Q: How does a binder grip a site where exposed hydrophobic side chains lie beside charged residues and a loop with open backbone groups? It has to cover the greasy part without leaving polar atoms unpaired. The target is an HPr family phosphocarrier protein from Eubacteriales, and the binder is a 91-residue minibinder.

Target: MIKVPVNFKRTEDAVEFVKIANEYPFQMDLASGSRIVDAKSLLGTIAISQAEGLSLRIYSNPSPSTEQLLNAMQNYL

Starting binder: MSPRFRRIFRRIMRFAYRILFRRWIRRGGTPESFYRWFIRKYGTIGEEIVEEILANFDEEDENEFGIEDNEEESELELELRILRVLLRRLA

Here is the predicted structure of the unmutated complex.
Amino acid sequence: MIKVPVNFKRTEDAVEFVKIANEYPFQMDLASGSRIVDAKSLLGTIAISQAEGLSLRIYSNPSPSTEQLLNAMQNYL
Amino acid sequence: MSPRFRRIFRRIMRFAYRILFRRWIRRGGTPESFYRWFIRKYGTIGEEIVEEILANFDEEDENEFGIEDNEEESELELELRILRVLLRRLA
């Protein structure tokens, strides 16, 4: 499992983030404390986007594909 | 999250639940499989929405949001249309 911090400055950032997440086959969650949503869910991501301590969880071992994903969404990390 | 945003968001999510449920059943799904899918998709927020719907089982909302089910759309495309409605209501 890969875990990285996430910070959204604007709601539009969440839209782009979710579009990128949907381009990859990994299961991914956004989490803040006890709240968890599927990172591929637009409305779920928007609901959690302003939470404190937001992190992305990627349920995969590190690979070239996970590096590509993290680079693509680097502006939100 | 402002109290106004939270109220509107929850009402839109209850409406979205009904649209997605009807689509799921029309495609041959079951209520149990829909619940598992919905919770996986929306997480703990989805659990709260389901609890609210079950607590208000007899309540039926009109399509006050003007959101129509287009089965050719993906779930993400439907969510994008729902987001536009939400933002208009918050403006």
């Amino acid at each position: 499992m890969i875990k990285v911090p996430v910070n959204f400055k604007r709601t539009e950032d969440a839209v782009e983030f979710v579009k990128i997440a949907n381009e990859y086959p990994f299961q991914m969650d956004l989490a803040s404390g006890s709240r968890i949503v599927d990172a591929k869910s637009l409305l779920g991501t928007i609901a959690i986007s302003q939470a404190e301590g937001l992190s992305l969880r990627i349920y995969s071992n590190p690979s070239p594909s996970t590096e590509q994903l993290l680079n693509a969404m680097q502006n939100y990390l | 999250m402002s109290p106004r945003f939270r109220r509107i968001f929850r009402r839109i999510m209850r409406f979205a639940y009904r649209i997605l449920f009807r689509r799921w059943i029309r495609r041959g799904g079951t209520p149990e499989s829909f619940y598992r899918w919905f919770i996986r998709k929306y997480g703990t927020i989805g659990e709260e929405i389901v609890e609210e719907i079950l607590a208000n089982f007899d309540e039926e909302d009109e399509n006050e949001f003007g959101i129509e089910d287009n089965e050719e759309e993906s779930e993400l495309e439907l969510e994008l249309r729902i987001l536009r409605v939400l933002l208009r209501r918050l403006a």

A: Each candidate mutates the best design so far and is compared with it. Every structure, and every gain, loss or tie, is a computed estimate rather than a measurement.

Q: The binder's M1, in a loop, rests on target A47. Is M1->L good or bad for binding?

A: Bad, by prediction. No reliable bound pose emerges. Methionine's longer, flexible side chain may reach this small alanine more easily than leucine does.

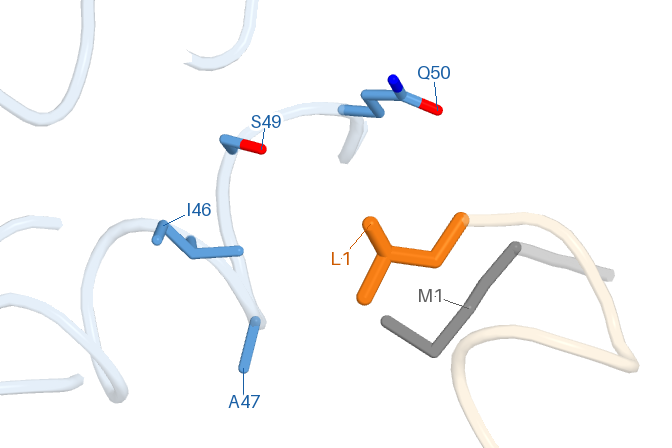
M1->L near target I46, A47, S49 and Q50, with the old side chain gray, the new one orange and target residues blue. The close-ups each come from a single predicted structure, whose polar contacts are dashed; the text follows the consensus of the predictions, so the two can differ.

Q: Binder F9 in helix 1 covers target L43 and A47, while Y42 in helix 2 grazes target I36, V37, S41, L43 and G44. What would you anticipate from F9->M/Y42->L?

A: A predicted decline, with the binder's placement uncertain. Losing aromatic surface may matter, but neither mutation can be blamed alone.

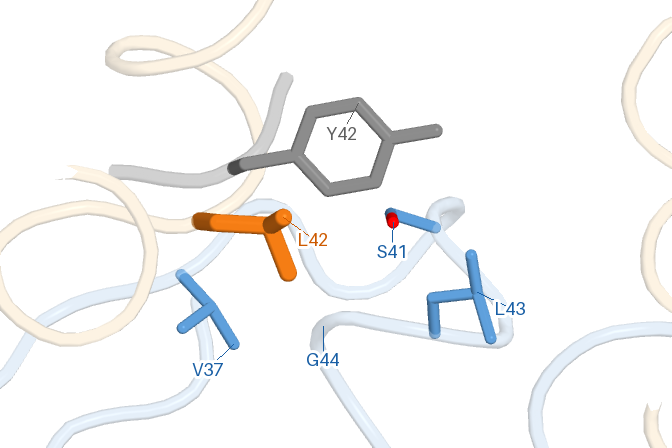
Y42->L beside target V37, S41, L43 and G44.

Q: L80, in binder helix 4, leans on target L42. Is L80->V a downgrade?

A: Yes, a computed downgrade, and no dependable pose results. Valine is probably too short for that contact, and it suits helices less well.

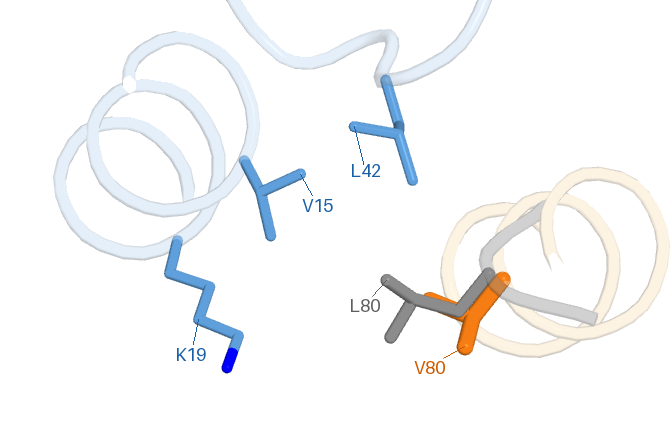
L80->V with target V15, K19 and L42.

Q: E79, also in helix 4, hydrogen-bonds to target S41 and the backbone of target L42 and L43, and packs against both leucines. Should E79->Y keep, gain or lose binding?

A: It is expected to lose binding. The pose is unresolved, but a bulky phenol presumably cannot replace a carboxylate that accepts several hydrogen bonds at once.

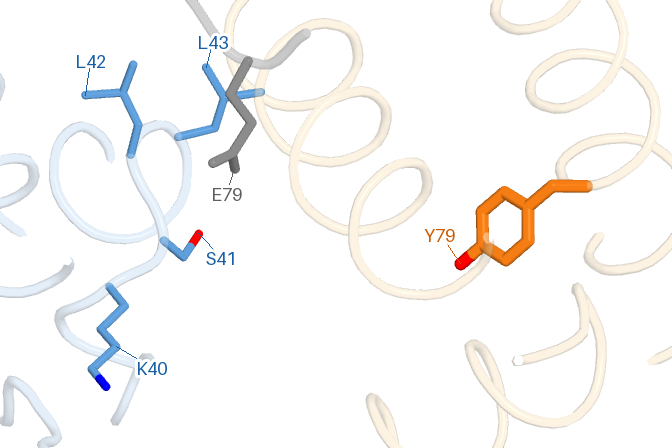
E79->Y laid onto the earlier design's pose, with target K40, S41, L42 and L43.

Q: Given that glutamate's contact with the target leucines, does E79->I favour binding or disfavour it?

A: The prediction disfavours it and offers no trustworthy pose. Isoleucine matches the leucines' greasiness, but would likely leave their backbone without a partner.

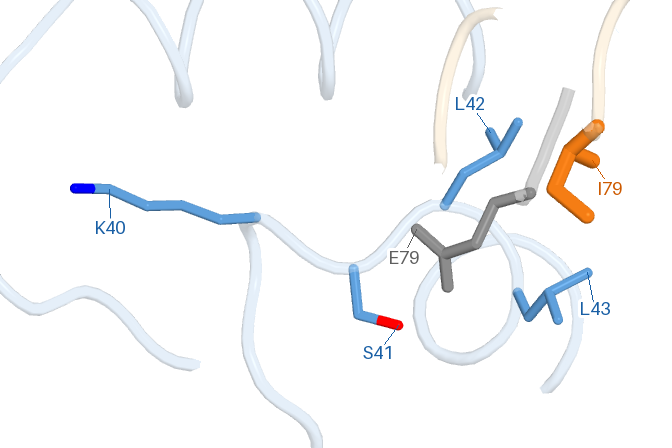
E79->I facing target K40, S41, L42 and L43.

Q: Binder L76 in helix 4 also touches target L42. Good or bad: L76->M?

A: Bad, as modelled, with no settled placement. A branched side chain may fit here better than the more mobile methionine.

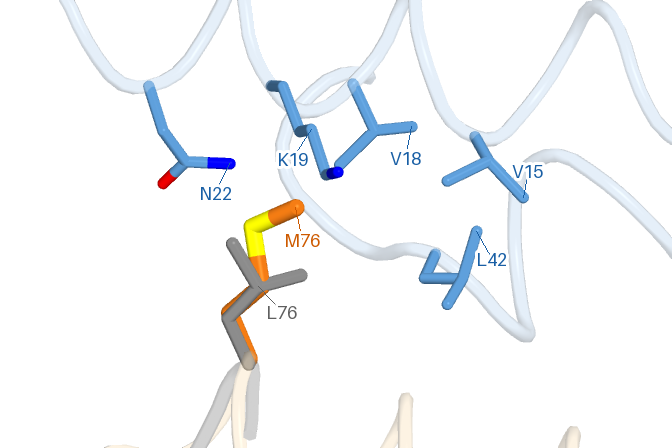
L76->M among target V15, V18, K19, N22 and L42.

Q: K41, in binder helix 2, shares a backbone-to-backbone hydrogen bond with target D38 and lies against target S41. What should I expect from K41->Q?

A: A computed decline. There is no firm pose to inspect, though removing a positive charge near the target's aspartate could be the cost.

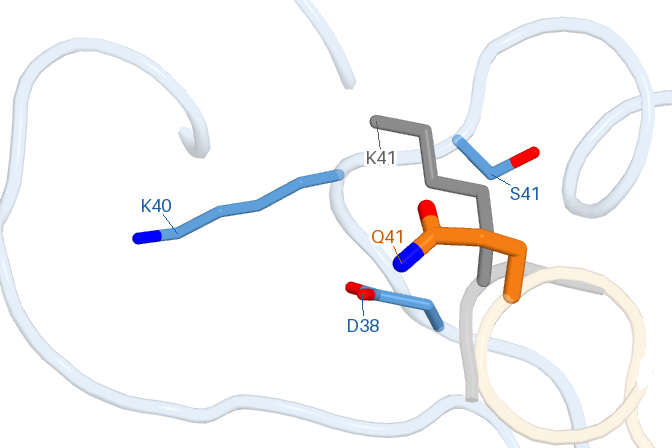
K41->Q near target D38, K40 and S41.

Q: Returning to binder L80 and its contact with target L42, does L80->W count as a downgrade?

A: Yes, a predicted downgrade, without a convincing pose. Since smaller valine also loses, the position seems to prefer leucine's size and shape.

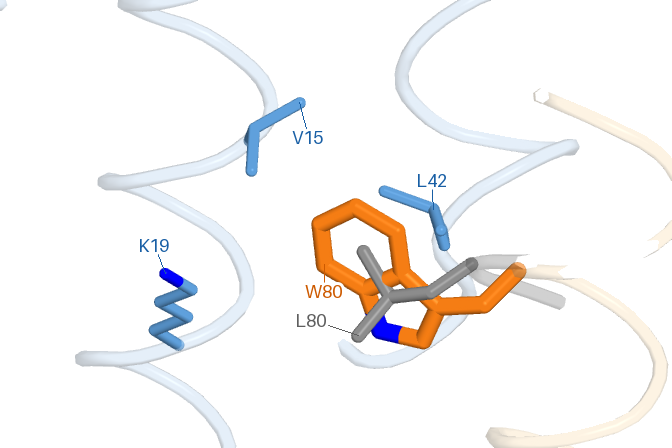
L80->W beside target V15, K19 and L42.

Q: Binder I82 in helix 4 sits against target L43. Is I82->Y expected to keep, gain or lose binding?

A: A loss is expected. The bound arrangement is uncertain; a large ring with a polar tip may fit poorly against that leucine.

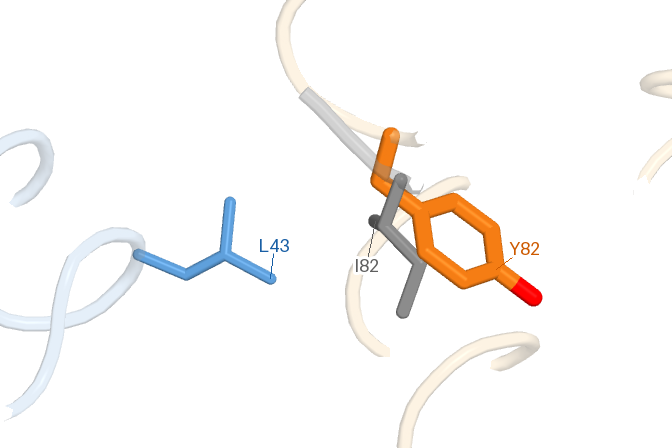
I82->Y next to target L43.

Q: E79->N keeps a polar group where the binder hydrogen-bonds to target S41, L42 and L43. Does it favour binding?

A: It is predicted to disfavour it, again with no reliable pose. Asparagine is shorter and neutral, so the losses with tyrosine, isoleucine and asparagine suggest a need for glutamate's reach, charge or both. The start remains the best design so far.

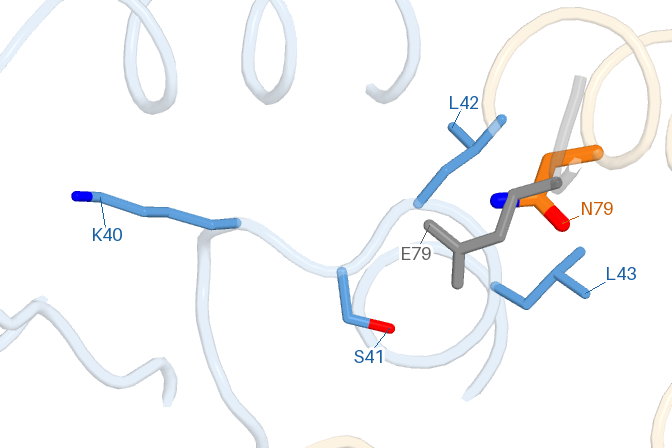
E79->N with target K40, S41, L42 and L43.

Q: Is K41->R good or bad, at the binder lysine that meets target D38 and S41?

A: Good, by prediction, and it carries forward. Arginine keeps those contacts, packs against target D38 and hydrogen-bonds to the backbone of target K40. Binder L76 and L80 also reach target K19. The broad guanidinium group may engage this loop better than lysine's single amine.

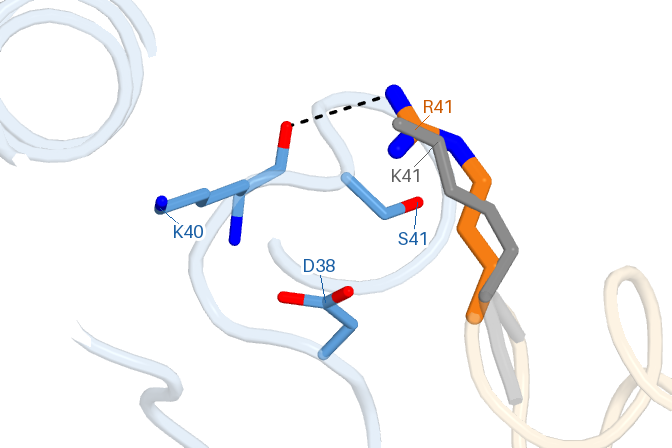
K41->R alongside target D38, K40 and S41.

Q: In that design, T44 in binder helix 3 only brushes target S34, R35 and I36. What would you anticipate from T44->E?

A: A predicted improvement, so it joins R41. E44 merely skims target R35, though their opposite charges may attract. Binder F9 gains target I46, binder R41 trades its bond to target K40 for a backbone hydrogen bond to target S41, and binder E79 loses its bond to that serine.

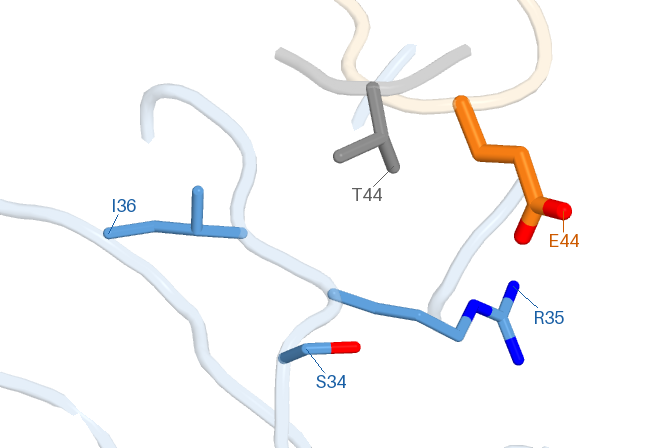
T44->E near target S34, R35 and I36.

Q: Its helix 3 neighbour I45 now scarcely reaches target A47. Is I45->M a downgrade?

A: Yes, a modelled downgrade. Methionine does pack against target A47, and binder R41 and E79 revert to their previous hydrogen bonds, but binder Y42 loses its packing on target S41. These mixed changes do not clearly explain the result.

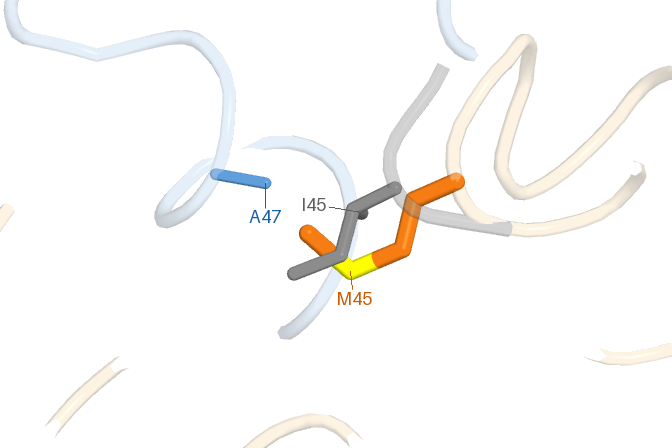
I45->M beside target A47.

Q: Binder R41 has packing contacts and backbone hydrogen bonds with target D38 and S41. Should R41->Y keep, gain or lose binding?

A: It is predicted to lose binding. Tyrosine only grazes target V37, G44 and A47, while binder Y42 and L76 lose their packing on target G44 and K19, respectively. Letting go of the loop probably loosens the wider interface.

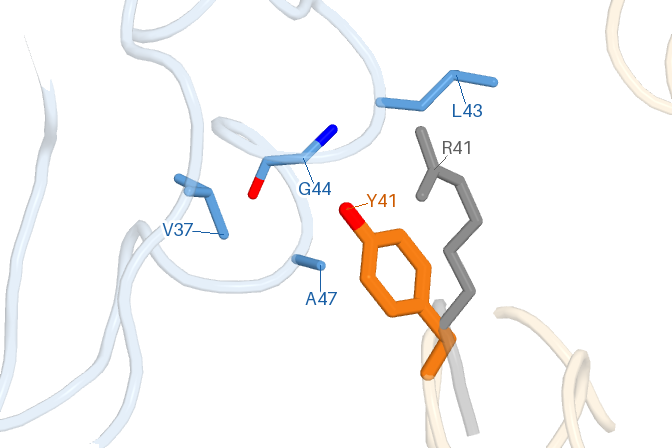
R41->Y, with the old binder laid onto the new pose, near target V37, L43, G44 and A47.

Q: Does R41->K, restoring lysine at those same contacts with target D38 and S41, favour binding or disfavour it?

A: The prediction strongly disfavours it. Lysine keeps the backbone bond to target D38 and even forms a salt bridge with it, but loses the packing there and the hydrogen bond to target S41. Arginine's shape seems to supply something that charge alone cannot, and R41 stays.

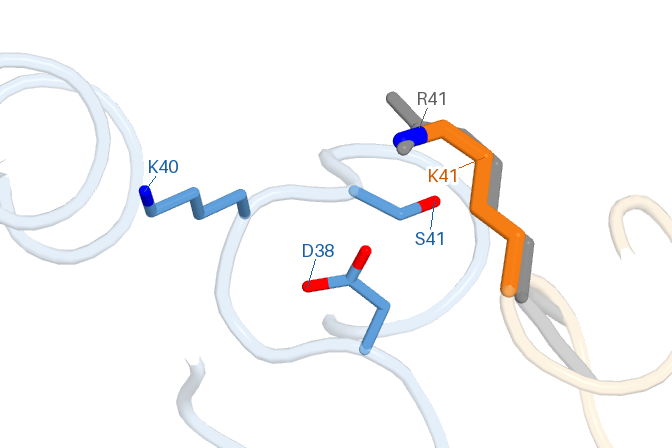
R41->K with target D38, K40 and S41.

Q: Binder I82 has no lasting target contact in the best design so far. Good or bad: I82->L?

A: Good, by a large predicted margin, and it is kept. Leucine only brushes target L43; binder L83 gains target T11, and binder R41 stops packing on target D38. The contacts hardly explain so large an effect. Leucine's greater preference for helices may help seat helix 4.

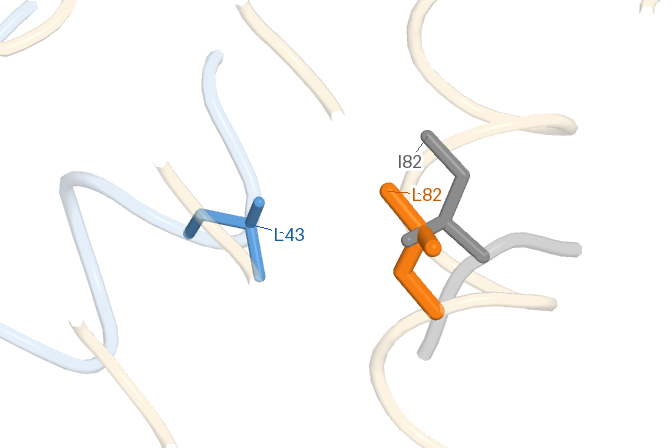
I82->L near target L43.

Q: Binder R6 in helix 1 makes no persistent contact, while L83 in helix 4 meets target T11, L42 and I46. What would you expect from R6->M/L83->Y?

A: A computed improvement, and both carry forward. M6 still lacks a stable contact. Y83 keeps leucine's partners and adds target V15, while binder L76 loses target L42. The ring plausibly covers more of the patch, but neither mutation is assessed alone.

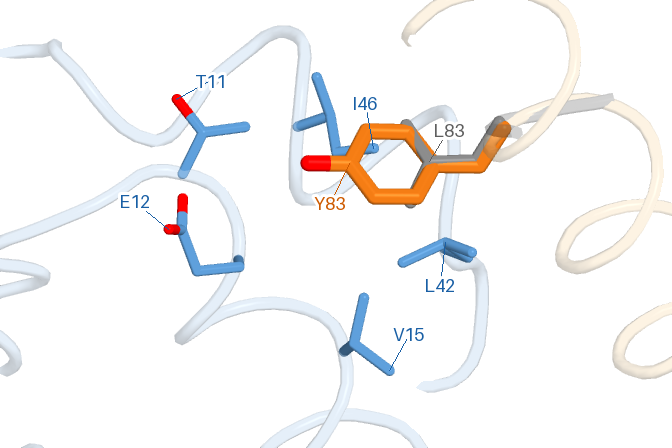
L83->Y among target T11, E12, V15, L42 and I46.

Q: Binder L76 now lies against target K19 and N22. Is L76->I a downgrade?

A: No, essentially a lateral move by prediction, so L76 stays. Isoleucine keeps target N22 and exchanges target K19 for V18 and L42, apparently an even trade between branched side chains.

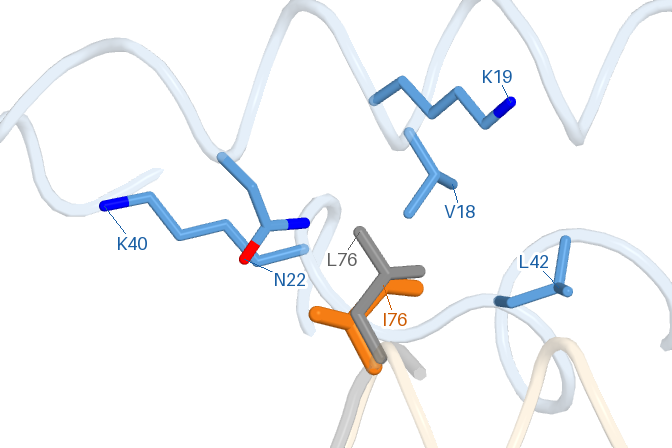
L76->I with target V18, K19, N22, K40 and L42.

Q: Which candidate ranks highest overall?

A: The one carrying R6->M/K41->R/T44->E/I82->L/L83->Y. It is predicted to be far better than the start, with a confidently modelled interface.

Its sequence: MSPRFMRIFRRIMRFAYRILFRRWIRRGGTPESFYRWFIRRYGEIGEEIVEEILANFDEEDENEFGIEDNEEESELELELRLYRVLLRRLA

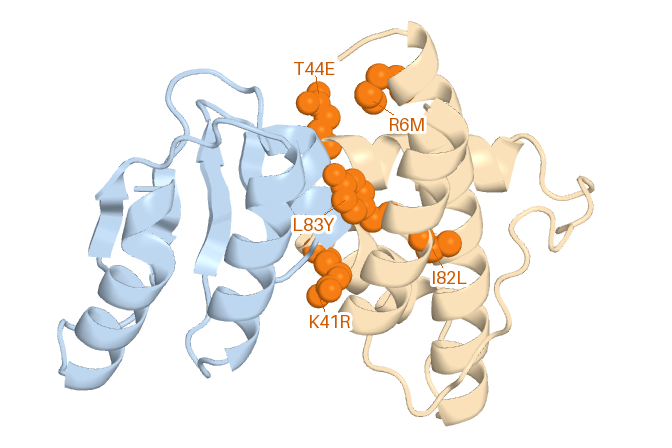
The whole final complex, with the target pale blue, the binder pale orange and side chains that differ from the start as orange spheres.

Q: What does this target want from a binder?

A: The predictions favour hydrophobic cover over target L42, L43, I46 and A47, supplied by binder M1, F5, F9, I12, M13, Y42, L80 and Y83. Beside it they favour precise polar anchors: glutamate at binder position 79 for the backbone of target L42 and L43, and arginine at 41 for the target loop around D38 and S41. Binder R40 adds a salt bridge to target D29.

At the binder's edges, they favour leucine at 82, glutamate at 44, and leucine or isoleucine at 76; M6 and Y83 are supported only as a pair. They argue against replacing E79, swapping R41 even for lysine, shrinking or enlarging L80, and removing the rings at 9 and 42 together. Leucine at 1, methionine at 45 or 76, and tyrosine at 82 are also disfavoured.